Biochemist: The target is a tyrosine specific protein phosphatases domain-containing protein from Cyanophyceae.

Its sequence: MRITWLLSDELAVGTAPCSSEDLDQLEQEGVKALISLCAAEEIKLSDGISERFEWVRLPLPDHHYDCVPTARQISVVLAELSRLRGYGPVYLHCVAGVERSPLVAMAWLMHSRRMGWQAALEYVQQTHPGTSPLPEQLAVLRGLPLLTASMRFQQPAVA

The starting minibinder: GREEEKRELRRYFERQIRRLEENAERIERDYLEYKRRYEEAPPDDLKARIEFLRKLRIYENMLKWFERFARMSLPEFVEWLLSQQ

A model of the two together, with the target as the first chain:
Amino acid sequence: MRITWLLSDELAVGTAPCSSEDLDQLEQEGVKALISLCAAEEIKLSDGISERFEWVRLPLPDHHYDCVPTARQISVVLAELSRLRGYGPVYLHCVAGVERSPLVAMAWLMHSRRMGWQAALEYVQQTHPGTSPLPEQLAVLRGLPLLTASMRFQQPAVA
Amino acid sequence: GREEEKRELRRYFERQIRRLEENAERIERDYLEYKRRYEEAPPDDLKARIEFLRKLRIYENMLKWFERFARMSLPEFVEWLLSQQ
Repeated sequence: MRITWLLSDELAVGTAPCSSEDLDQLEQEGVKALISLCAAEEIKLSDGISERFEWVRLPLPDHHYDCVPTARQISVVLAELSRLRGYGPVYLHCVAGVERSPLVAMAWLMHSRRMGWQAALEYVQQTHPGTSPLPEQLAVLRGLPLLTASMRFQQPAVA
Repeated sequence: GREEEKRELRRYFERQIRRLEENAERIERDYLEYKRRYEEAPPDDLKARIEFLRKLRIYENMLKWFERFARMSLPEFVEWLLSQQ
């Protein structure tokens, strides 16, 4: 399977895990949690994900029909990503790993590294070849700083 | 300000369109090759299917970029984009 580490020991993106061998690779690389951005009917994921990983499914629209994820939908994923980081490195995936998961990863870089949207896009495109966000998706990233800042103030205190 | 944001968006979109134009033949060739591999693979070969879906999405997104800017000039699209919430 295709796994790209965007942030060492923090965040990887890529293709859907569809076999036990794919899950073995994720464990071997140190992944502790998964976020699935694809709906269950899009592709059959490997059995056993919830037994081996902290796992959440948060489907985002596929831009196949001029439907883009909203800033609110992305912010919900970022809040879950922040929570799951408490278990260790997170794997963020869709089906092909070229649109939805890179888009959320760009948003995470903007949130966690205070990157501007253009710098985040350029970093992910360089690091994860094939990343090809659509023009309308960039408008969504422009709207995120206000929602992300609000969610940052709501993060639980570290005990 | 707003005028600087317009210039940055125009430059970004121009770079993306040029990158896609320079790679268009390769992107199409990859799509067709991986489609053939998938069609020739066993029906339960999920790896072949995922690789084909990856190349298909890259190709489709390139076509959507070209279609967007065939319908609306780049300056018009930037103005439209900035007028949205």

Structural biologist: All structures and binding effects here are predicted from computed models of the interface, not measured.

Biochemist: Would F13R in the binder's first helix be considered an affinity-maturing edit?

Structural biologist: No, it sharply erodes predicted affinity. F13 rests against target P135 and L138, whereas the arginine design cannot be placed reliably on the target. A charge probably suits that nonpolar patch poorly. The starting design remains our template, the best so far and the basis for the next edit.

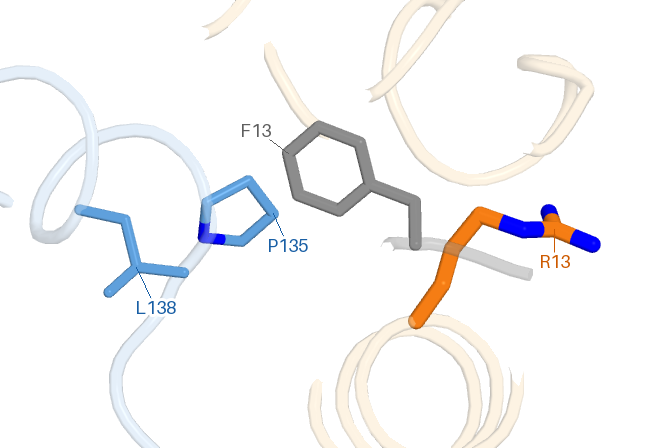
F13R beside target P135 and L138, with the old side chain gray, the new one orange and target residues blue. These views use one predicted model apiece and draw its polar contacts as dashes; a bond that most other predictions lack is treated as absent in the text.

Biochemist: Does the design with Y12F and K64I weaken or strengthen the association?

Structural biologist: It is predicted to strengthen it. Without its hydroxyl, the binder's ring at 12 shifts from target L121 and L138 to W117, Q118 and L121. In helix 2, I64 gives up lysine's hydrogen bond to the target H63 backbone but still touches H63 and L134. Less polar side chains may suit both sites, though neither edit can be credited alone. Both enter the template.

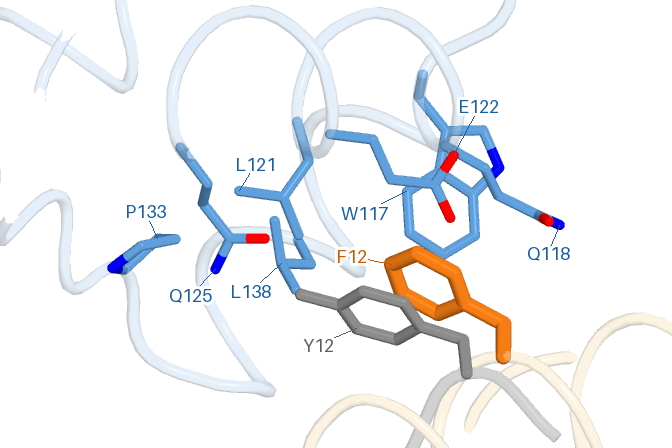
Y12F among target residues including W117, Q118, L121 and L138.

Biochemist: What do W65F and W80F do to binding?

Structural biologist: They weaken predicted binding. W65, in helix 2, hydrogen-bonds to the target P133 backbone and lies against P135 and L138. Phenylalanine lacks the indole NH and keeps only P135. In helix 3, F80 loses tryptophan's hold on target E136 and A139. Either loss could matter, so the template stands.

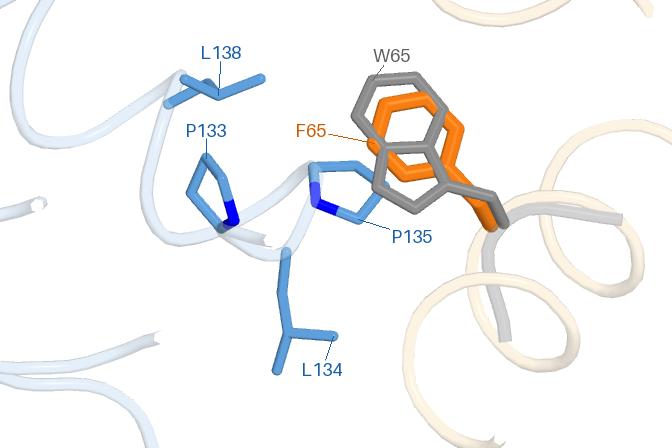
W65F beside target P133, L134, P135 and L138.

Biochemist: Tell me if L53K with N61S compromises binding.

Structural biologist: Yes, severely, in the prediction. In helix 2, L53 only grazes target V95 and A96, while K53 hydrogen-bonds to the E42 backbone. The shorter S61 retains asparagine's bond to target E99 but loses the S132 backbone and L134. Binder R57 also trades its salt bridge with target E99 for one with E42, suggesting a disturbed polar network. Neither edit is kept.

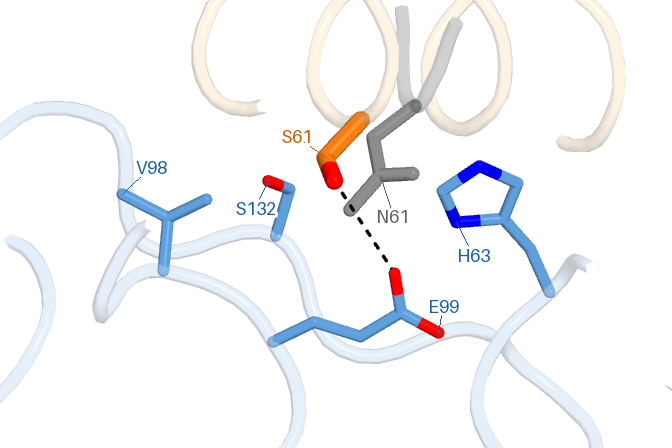
N61S near target H63, V98, E99 and S132, with the old binder laid onto the new pose.

Biochemist: Describe the predicted binding consequence of L81F.

Structural biologist: Improvement. In helix 3, L81 touches target A139 and R142. Phenylalanine keeps both and extends to W117 and L138, so the larger ring probably fills this hydrophobic patch more completely. L81F joins the template.

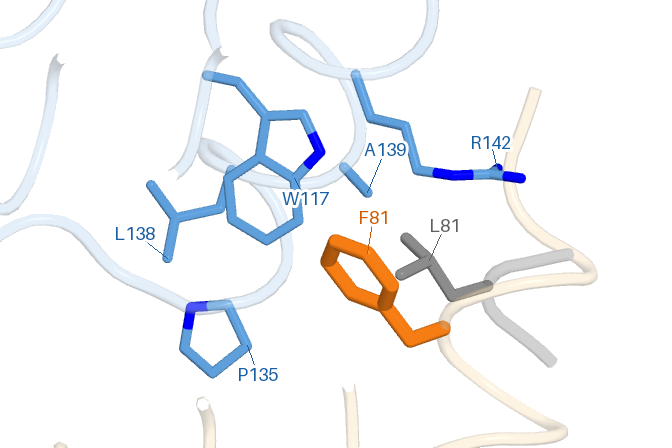
L81F beside target W117, P135, L138, A139 and R142.

Biochemist: Would L9W with W65M mature affinity?

Structural biologist: No, expected affinity falls steeply. In helix 1, W9 adds target L138 and R142 to leucine's contact with W117. M65, however, keeps only target P135, losing L138 and the P133 backbone bond. Both designs that replace binder W65 fare worse, which suggests the indole matters, but each carries another edit. The template is unchanged.

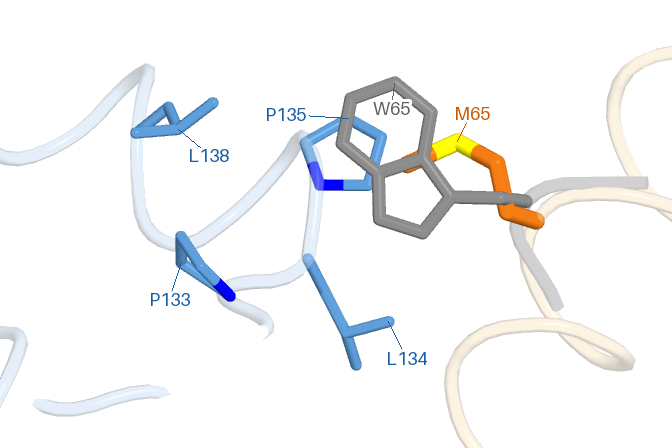
W65M beside target P133, L134, P135 and L138.

Biochemist: Does E51I weaken or strengthen the association?

Structural biologist: Neither, by the prediction. E51, in helix 2, forms a salt bridge with target R2, while isoleucine finds no lasting partner. The bridge apparently contributes little overall. The template keeps E51.

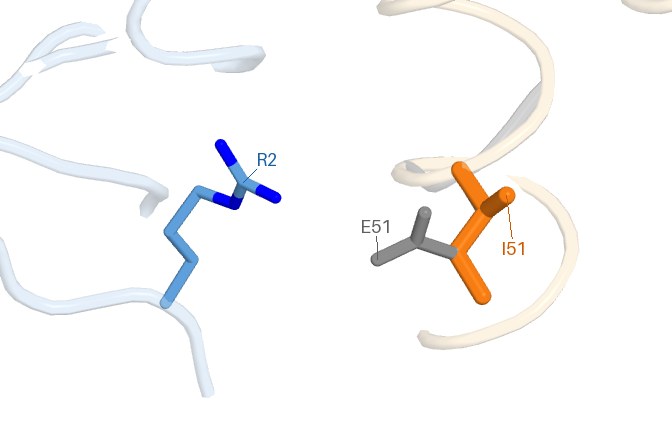
E51I near target R2.

Biochemist: What does E51W do to binding?

Structural biologist: Nothing notable; modelled binding holds steady. Tryptophan replaces the salt bridge by leaning on target R2, while binder R54 stops packing there and hydrogen-bonds to the target A96 backbone. Position 51 seems to accept very different chemistry, and the edit is not adopted.

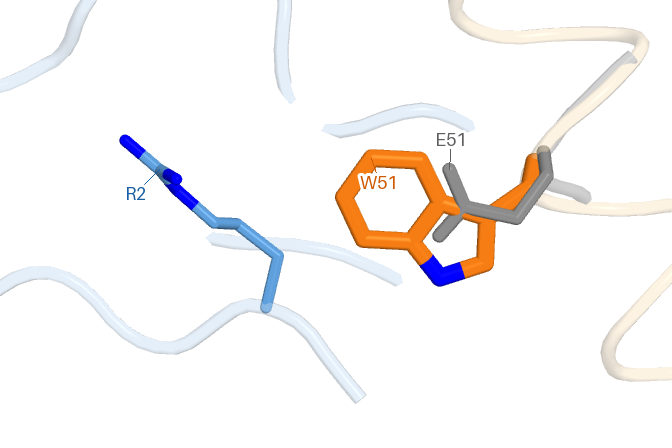
E51W near target R2.

Biochemist: Tell me if F12Y with F81M compromises binding.

Structural biologist: Yes, predicted binding is badly compromised. Tyrosine at 12 returns to target L121 and L138, leaving W117, Q118 and E122. M81 holds target L138 and A139 but loses W117 and R142. Both positions thus let go of target W117, a plausible cause, though their shares cannot be separated. Both phenylalanines stay.

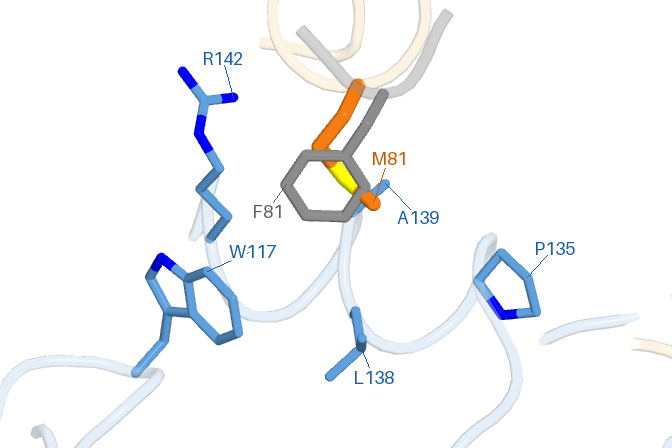
F81M beside target W117, P135, L138, A139 and R142.

Biochemist: What is the predicted binding consequence of R19L?

Structural biologist: None. R19, in helix 1, only brushes target Q125, and leucine makes no persistent contact. Binder R15 loses its salt bridge to target E122, and binder Q16 its hydrogen bond to target Q125, so those links may be dispensable. The template stays as it is.

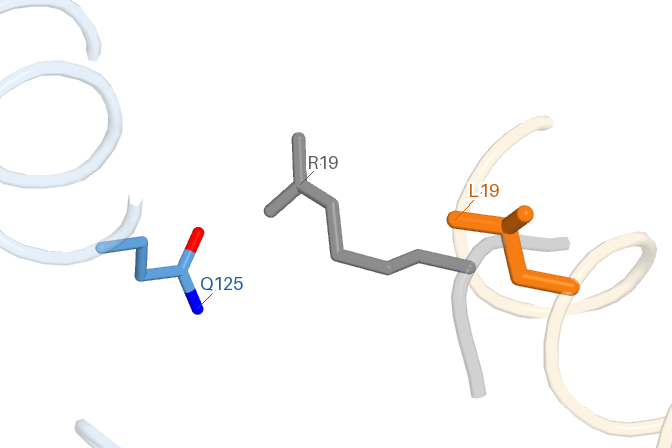
R19L near target Q125.

Biochemist: Would E51D with R68I count as affinity-maturing?

Structural biologist: No, computed affinity stays flat. The shorter D51 loses the salt bridge to target R2. Farther along helix 2, I68 exchanges arginine's bridge to target E136 for nonpolar contact with P135. That contact may compensate, or neither bridge may be worth much. Neither edit carries forward.

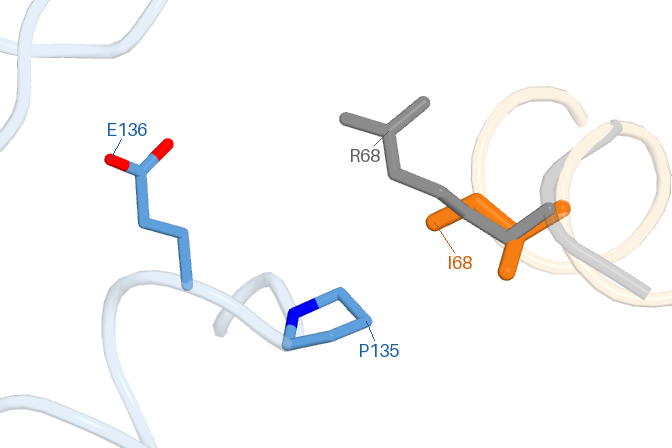
R68I beside target P135 and E136.

Biochemist: Does the design with R57H and I58S weaken or strengthen the association?

Structural biologist: It is predicted to do neither. In helix 2, H57 loses arginine's salt bridges to target D62 and E99 and its contact with V98, settling against H63 and H64. S58 swaps isoleucine's packing against target V98 and G130 for a hydrogen bond to the G130 backbone. Binder E60 also gains a bond to target H63, so gains may offset losses. The template stands.

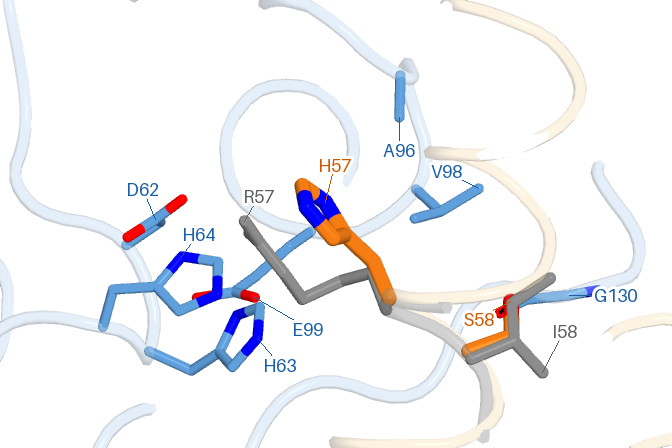
R57H and I58S among target residues including D62, H63, H64, V98, E99 and G130.

Biochemist: What does K47M do to binding?

Structural biologist: Predicted binding stays about level. K47, in helix 2, has no regular partner, while methionine touches target M1. A contact at the chain's end, often a mobile spot, may add little. The template keeps lysine.

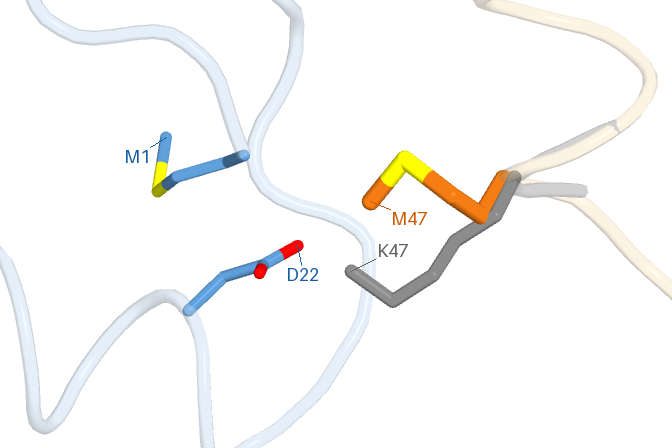
K47M near target M1 and D22.

Biochemist: Tell me if Q16S with R54Y compromises binding.

Structural biologist: Yes, modelled binding is compromised. In helix 1, S16 loses glutamine's hydrogen bond to target Q125. In helix 2, Y54 keeps arginine's contacts with target R2, V98 and the P129 backbone, adds A96 and removes a like charge near R2. That looks favorable, and the Q125 bond also disappears with R19L at no evident cost. Binder N61 does lose its bond to target E99, but the contacts don't clearly explain the decline. Both edits are dropped.

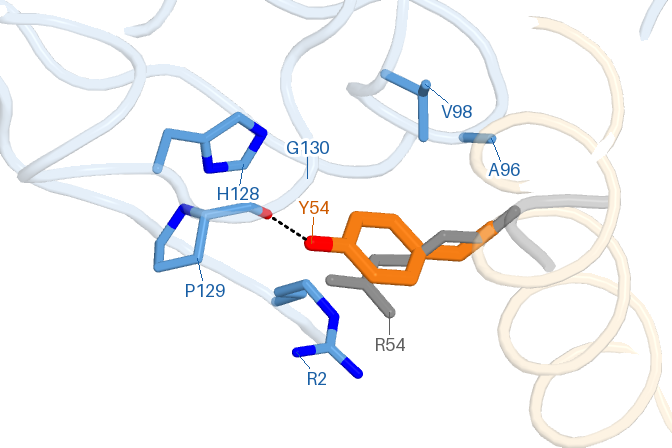
R54Y among target residues including R2, A96, V98 and P129.

Biochemist: Give me a verdict on the predicted effect of L82V on binding.

Structural biologist: None. L82, in helix 3, skims target R142. Valine sits against it more consistently, apparently to little effect, so leucine stays.

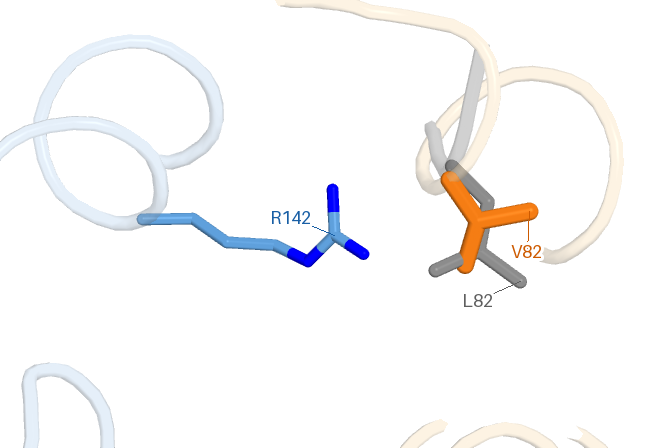
L82V beside target R142.

Biochemist: Which design comes out best overall?

Structural biologist: The template carrying Y12F, K64I and L81F, which is predicted to bind far better than the start, with a confidently modelled interface.

Its sequence: GREEEKRELRRFFERQIRRLEENAERIERDYLEYKRRYEEAPPDDLKARIEFLRKLRIYENMLIWFERFARMSLPEFVEWFLSQQ

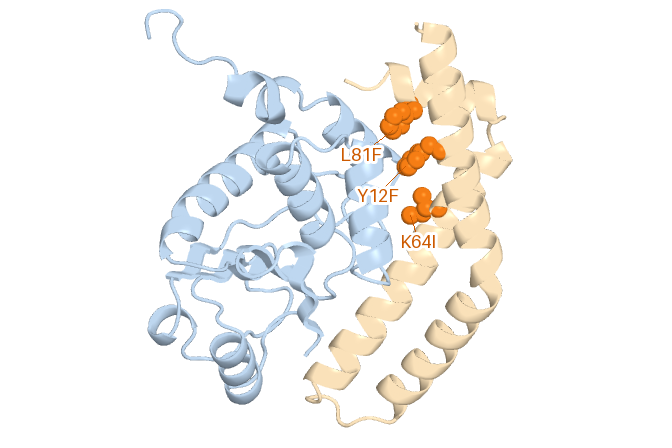
The whole final complex, with the target pale blue, the binder pale orange and side chains that differ from the start as orange spheres.

Biochemist: What does this target want from a binder?

Structural biologist: The predictions favor hydrophobic, largely aromatic cover over target W117, L121, P135 and L138. Phenylalanine at binder position 81 is the clearest case, since it helps on its own. Paired edits point less directly to phenylalanine at 12, isoleucine at 64, and tryptophan at 65 and asparagine at 61, which both combine packing with hydrogen bonds to the target backbone.

They argue against arginine in place of binder F13 and, again from paired edits, against smaller side chains at 61, 65, 80 or 81 and against Q16S with R54Y. Binder positions 19, 47, 51, 57, 58, 68 and 82 tolerate the edits tried without benefiting. Overall, the predictions favor preserving the aromatic packing and the backbone bonds of binder N61 and W65 over keeping any particular salt bridge.